Researcher: The target is a bacterial DUF5615 domain-containing protein.

Target sequence: MAAAARFYLDENMPVAVADQLRRRGIEAVTARDVGTLGDTDETHLRRATEMGYILCTHDADFVALATEGMEHTGIVFGQQDQHGIGEWVKGLELIHTVYTAEEMLNNVEYL

Starting minibinder sequence: SLDALSPREKARLRKTAKQMAMSLARIKNEHKMRHHGSPEALRIEDELEAMIQTMAALLQAAA

Backbone model:
């Protein structure tokens, strides 16, 4: 069986997104959960990559890191204030349904 | 028939189908934000949602 998509929410993502995903049986962690609050963007992306989790963020700097060639286990980007909690939850649930963790390697999805 | 496709061709089609599902979801969300729930907008958004869910179910069953 293919490994399921799992999510790492950066510190600016609403905690409710992680809560709603967990209620749907989808594994999600926050930067607070893993002890990376206040760390650099590179550190966040490296930590998510070490864990095999997909980084969920409003910060375009993560997309820029990927474009510059930094390897990662998946990024989902959405502009701040363009997407409510429900849209994030539905979008990440869709990714969980249609992508495996392996298929998200080095992939950037936009919300 | 899909059985005639190479493993690389199948992987590419699966990738394209997943990207299309995500694009449809983005289109639906943008339409919803732009049109604020007029009756016609809601009908279109419901149709997009149904397409997304059909694609997701097919991709999950094939995984």

Modeller: Every structure and every effect on binding here is a computational prediction rather than a measurement.

Researcher: The binder's Ala25, in helix 1, only grazes the target's Leu94. Is Ala25 to Phe a neutral change as far as binding goes?

Modeller: No, it's predicted to be highly beneficial. The ring lies against the target's Lys90, Gly91, Leu94 and Leu111. Glycine has no side chain, so it probably leaves a hollow on the target helix that phenylalanine can fill. Phe25 is carried forward.

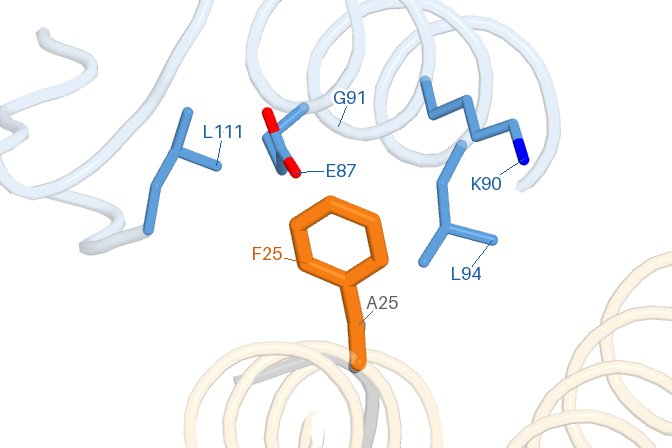
Ala25 to Phe, with the old side chain in gray, the new one in orange, and the target's Glu87, Lys90, Gly91, Leu94 and Leu111 in blue. Each close-up shows one of several predicted models, with close polar atoms joined by dashes; the text counts only contacts that most of the models share.

Researcher: The binder's Lys18 rests against the target's Val98, Tyr99 and Glu103, forming a salt bridge with the glutamate. What happens to binding with Lys18 to Arg?

Modeller: Predicted binding increases, and Arg18 is kept. Arginine makes the same contacts, so they don't explain the gain, though its broad, flat charged group may pair better with the carboxylate.

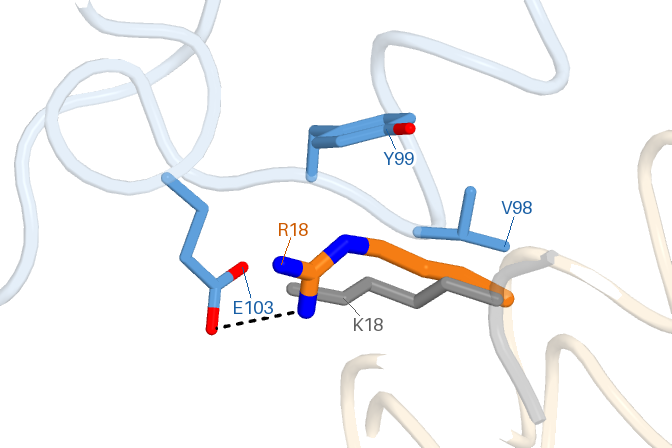
Lys18 to Arg beside the target's Val98, Tyr99 and Glu103.

Researcher: The binder's Met22 sits against the target's Leu94, Ile95 and Glu109. Is binding worse or better with Met22 to Trp?

Modeller: Worse, in the prediction. Tryptophan keeps those neighbours, reaches the target's Gly91, Tyr110 and Leu111, and hydrogen-bonds to Glu109 and the Tyr110 backbone. However, the binder's Arg26 loses its salt bridge to Glu109 as it settles against Tyr110. That loss, or crowding by the ring, may outweigh the added contacts. Met22 stays.

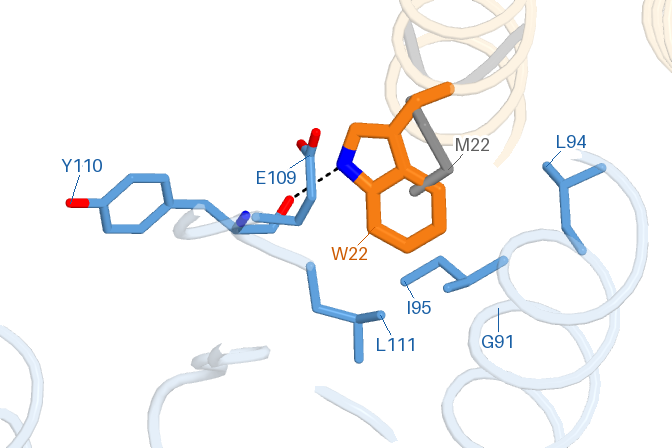
Met22 to Trp among the target's Gly91, Leu94, Ile95, Glu109, Tyr110 and Leu111.

Researcher: The binder's Arg14 forms a salt bridge with the target's Glu103 and a hydrogen bond to its Val98 backbone. Suppose Arg14 to Ala were present. Would this be a poorer binder?

Modeller: Yes, a poorer one is predicted. Alanine has no lasting contact with the target, and losing those polar interactions is the likely cost. Arg14 stays.

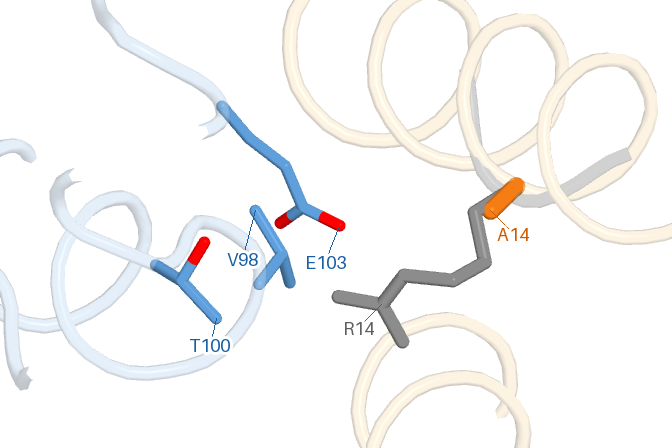
Arg14 to Ala near the target's Val98, Thr100 and Glu103.

Researcher: Back at the binder's Met22, which touches the target's Leu94, Ile95 and Glu109, is Met22 to Tyr neutral?

Modeller: No, it's predicted to be strongly detrimental, so methionine remains. Tyrosine touches the same residues, leaving no obvious cause. With both aromatic substitutions faring badly, the site may need a flexible chain. Size alone can't be the reason, since the larger tryptophan does less harm.

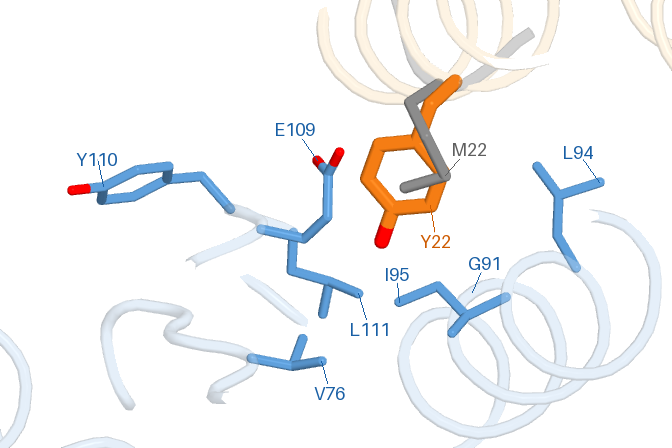
Met22 to Tyr with target residues including Leu94, Ile95 and Glu109.

Researcher: In helix 2, the binder's Leu59 leans on the target's Val98. If the next step introduces Leu59 to Val, what happens to binding?

Modeller: Computed binding increases, and Val59 joins the best design so far. Valine still meets Val98. Elsewhere, the binder's Lys32 gains a salt bridge to the target's Glu87, and its Gln60 gains a hydrogen bond to the target's Thr97 backbone. Meanwhile, the binder's Arg14 loses its hydrogen bond to Val98, and Arg18 fits less closely against the target's Glu103 while keeping that salt bridge. The shorter side chain may let the helices settle differently, but no single contact clearly accounts for the gain.

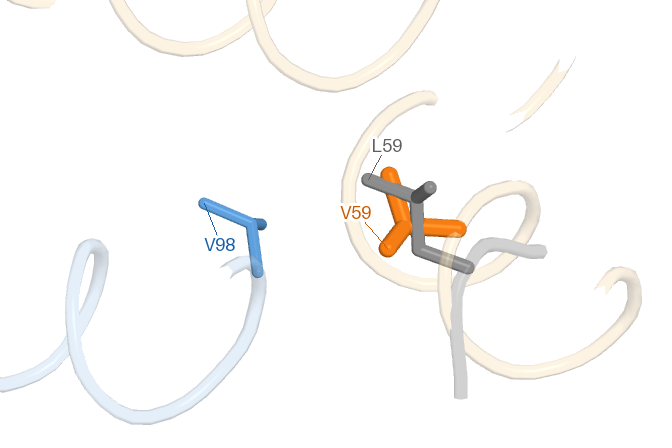
Leu59 to Val next to the target's Val98.

Researcher: The binder's Met33 lies against Gln82 in a target loop. Is binding worse or better with Met33 to Glu?

Modeller: Neither; it's predicted to be about unchanged. Glutamate only brushes Gln82, and the salt bridge from the binder's Lys32 to the target's Glu87 disappears, suggesting that neither contact matters much. Met33 is retained.

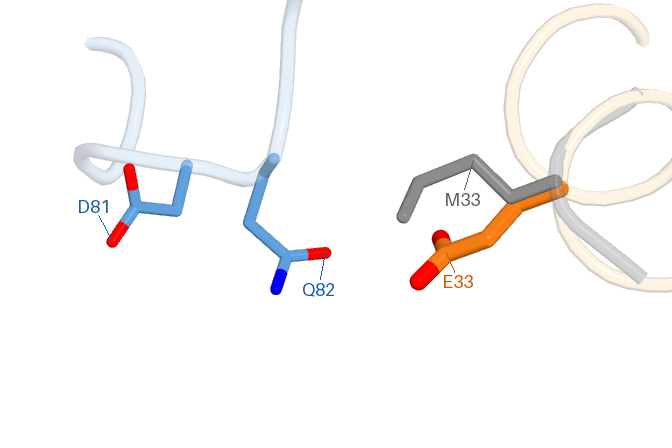
Met33 to Glu beside the target's Asp81 and Gln82.

Researcher: Suppose Lys32 to Ala were present, removing the binder's side of that salt bridge with the target's Glu87. Would this be a poorer binder?

Modeller: No, it's expected to be about as good as before, although alanine makes no stable contact. Exposed salt bridges often add little because water competes for both charges, which may apply here. The substitution isn't adopted.

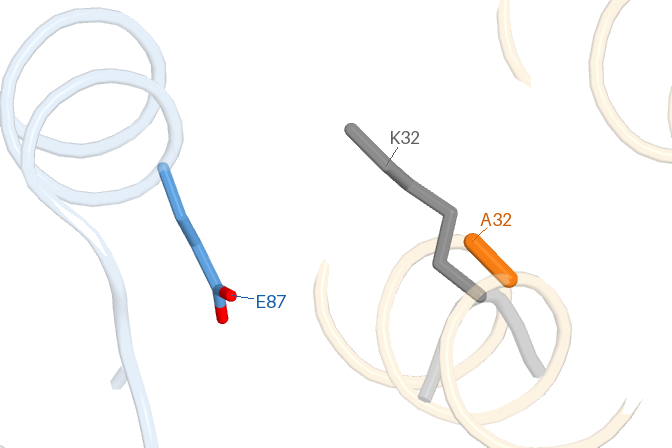
Lys32 to Ala with the target's Glu87.

Researcher: Is Lys32 to Arg neutral? It keeps a positive charge where the binder's lysine pairs with the target's Glu87.

Modeller: Yes, it's modelled as roughly neutral. Arginine forms no persistent contact despite its charge, again suggesting that the pairing is dispensable. Lys32 stays.

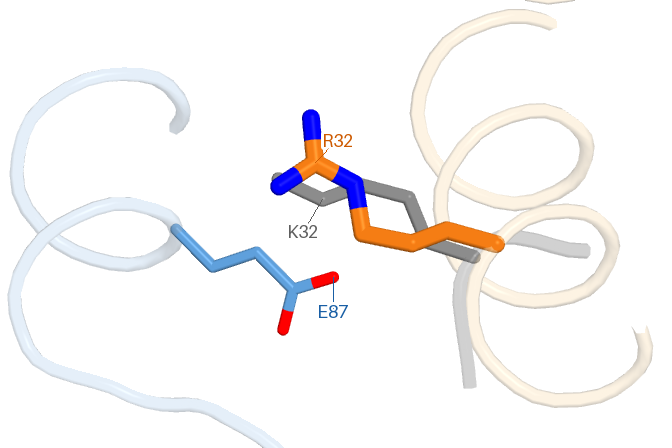
Lys32 to Arg with the target's Glu87.

Researcher: And what happens with Lys32 to Glu, which reverses the charge on the binder's partner for the target's Glu87?

Modeller: Predicted binding stays about the same. Glutamate doesn't engage the target and can presumably point away from Glu87. This position tolerates positive, neutral and negative side chains, and the best design so far keeps its lysine.

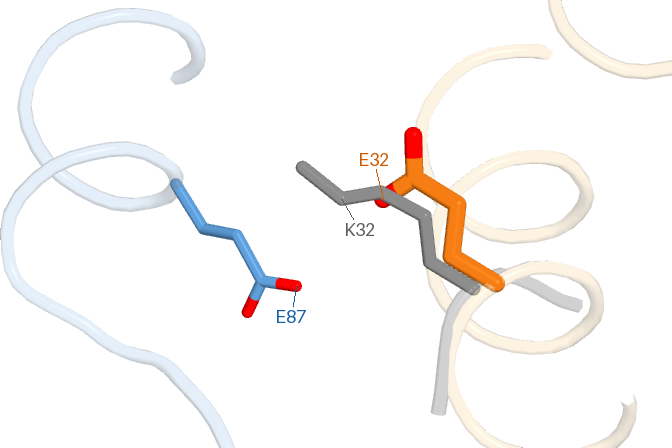
Lys32 to Glu with the target's Glu87.

Researcher: The binder's Ile52, in helix 2, contacts the target's Leu94. Is binding worse or better with Ile52 to Val?

Modeller: Neither, by the prediction. Valine still reaches Leu94, though the binder's Gln60 loses its hydrogen bond to the target's Thr97 backbone. A slightly smaller branched hydrophobic residue seems sufficient, but it offers no clear advantage, so Ile52 remains.

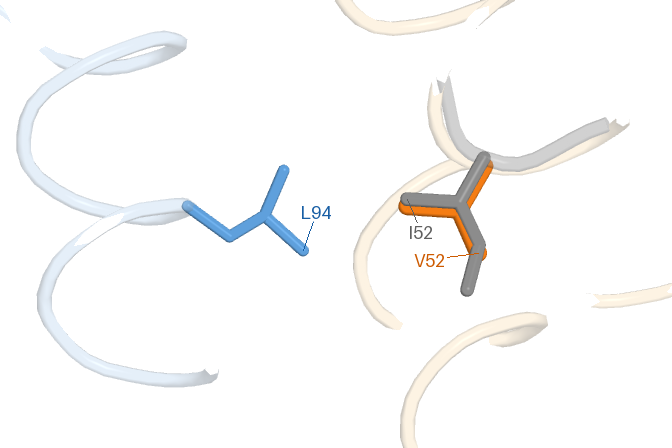
Ile52 to Val next to the target's Leu94.

Researcher: The binder's Arg18 now lies along the target's Val98 and Tyr99, hydrogen-bonds to the Val98 backbone and forms a salt bridge with Glu103. Would Arg18 to Tyr make this a poorer binder?

Modeller: Yes, a far poorer one is predicted. Tyrosine touches Val98, Tyr99 and Glu103 but makes neither the salt bridge nor the hydrogen bond. The binder's Gln60 also loses its packing against the target's Thr97. The missing positive charge beside Glu103 is probably the main cost, and Arg18 stays.

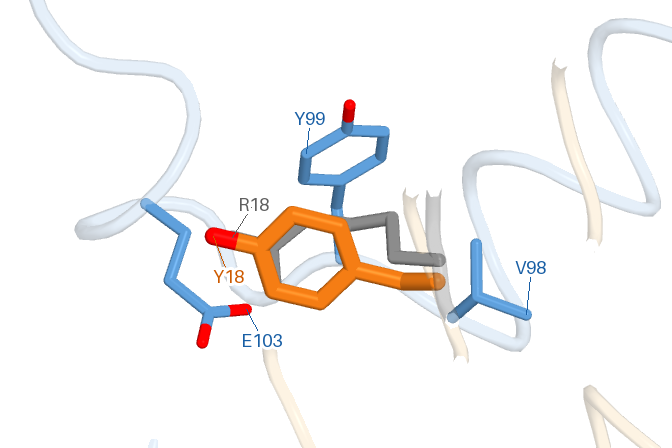
Arg18 to Tyr beside the target's Val98, Tyr99 and Glu103.

Researcher: The binder's Glu49, in helix 2, has no consistent contact with the target. Is Glu49 to Asp a neutral change?

Modeller: Yes, it's computed to be about neutral. Aspartate has no regular partner either, so shortening this acidic side chain probably changes little at the interface. Glu49 is retained.

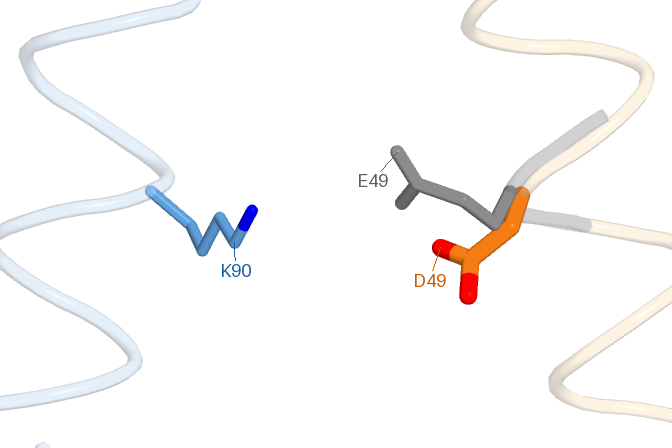
Glu49 to Asp with the target's Lys90.

Researcher: What happens to binding if Arg18 to Met replaces the binder's arginine, with its polar links to the target's Val98 and Glu103 and its contact with Tyr99?

Modeller: Predicted binding drops sharply, so Arg18 stays. Methionine rests on the same residues without the polar links. The binder's Met33 also leaves the target's Gln82, and its Gln60 loses the hydrogen bond to the target's Thr97. Taken with the tyrosine result, this suggests that covering the patch isn't enough without a positive charge.

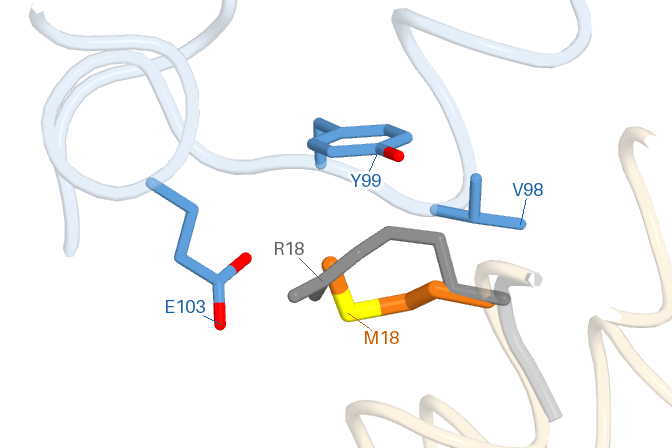
Arg18 to Met beside the target's Val98, Tyr99 and Glu103.

Researcher: The binder's Ala21, in helix 1, sits against the target's Leu94. Is binding worse or better with Ala21 to Gln?

Modeller: Far worse, as predicted. The binder can't be placed reliably on the target, so there are no new contacts to interpret. A longer polar side chain may be hard to accommodate against leucine, but that is conjecture. Ala21 stays.

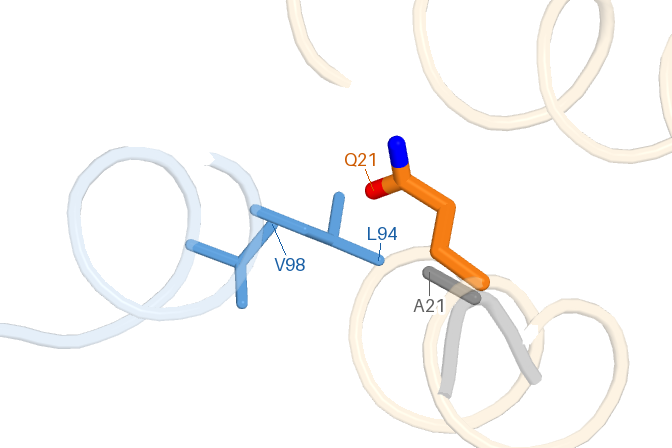
Ala21 to Gln with the target's Leu94 and Val98.

Researcher: Suppose Ala21 to Met were present instead, at that same contact with the target's Leu94. Would this be a poorer binder?

Modeller: Yes, it's predicted to be poorer, though less severely than with glutamine. Methionine reaches the target's Leu94 and Val98, and the binder's Arg14 regains its hydrogen bond to the Val98 backbone. But the binder's Met22 comes off Leu94, and its Gln60 loses the hydrogen bond to the target's Thr97. Extra bulk here probably disturbs the neighbouring fit, even when hydrophobic. Alanine is kept.

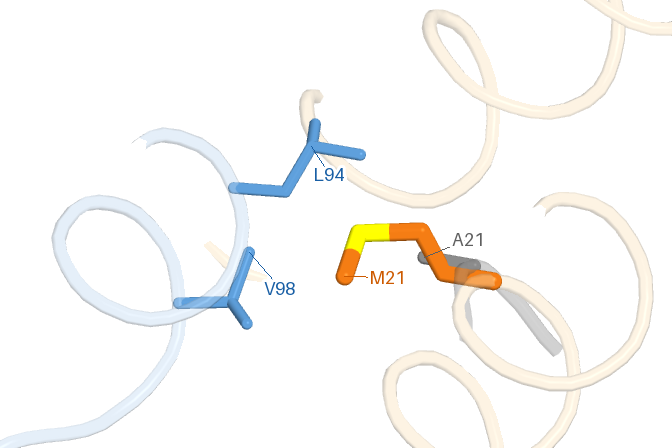
Ala21 to Met with the target's Leu94 and Val98.

Researcher: The binder's Gln60 rests on the target's Thr97 and hydrogen-bonds to its backbone. Is Gln60 to Met neutral?

Modeller: Yes, essentially neutral in the prediction. Methionine keeps the contact with Thr97 without the hydrogen bond, which suggests that the bond adds little or that nonpolar contact makes up for it. Gln60 remains.

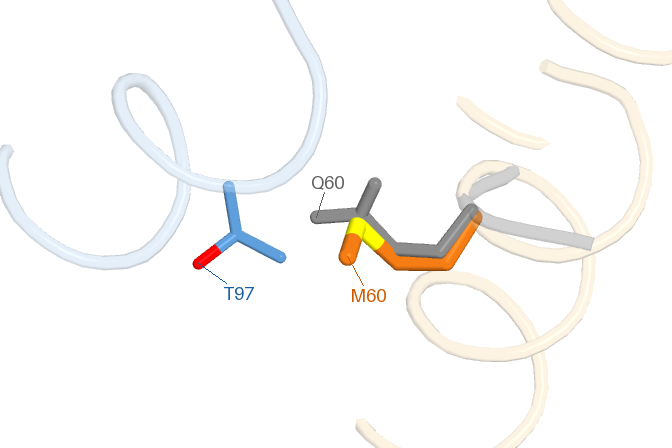
Gln60 to Met next to the target's Thr97.

Researcher: Which design ranks best overall?

Modeller: The one combining Ala25 to Phe, Lys18 to Arg and Leu59 to Val. It's predicted to bind far better than the starting design, and its interface is modelled with confidence.

Final sequence: SLDALSPREKARLRKTARQMAMSLFRIKNEHKMRHHGSPEALRIEDELEAMIQTMAALVQAAA

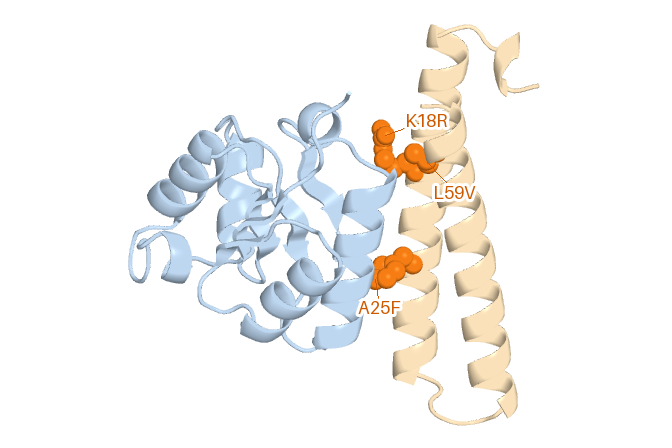
The whole final complex, with the target in pale blue, the binder in pale orange, and the side chains that differ from the start as orange spheres.

Researcher: So what does this target want from a binder?

Modeller: The predictions favor a closely fitted hydrophobic face on helix 1, centred on the target's Leu94. On the binder, that means a large ring such as Phe25 over the target's Gly91, a flexible Met22 and a small Ala21.

They also favor positive charges flanking that face. The binder's Arg14 and Arg18 both pair with the target's Glu103, with arginine preferred to lysine at 18. The binder's Arg26 pairs with the target's Glu109, although no substitution tests it directly. On helix 2, modest branched side chains suit the target: valine is preferred to leucine at 59, and isoleucine or valine serves at 52.

Binder positions 32, 33, 49 and 60 tolerate the substitutions tried. What the predictions argue against is added bulk at 21, aromatic rings at 22, and uncharged replacements at 14 or 18.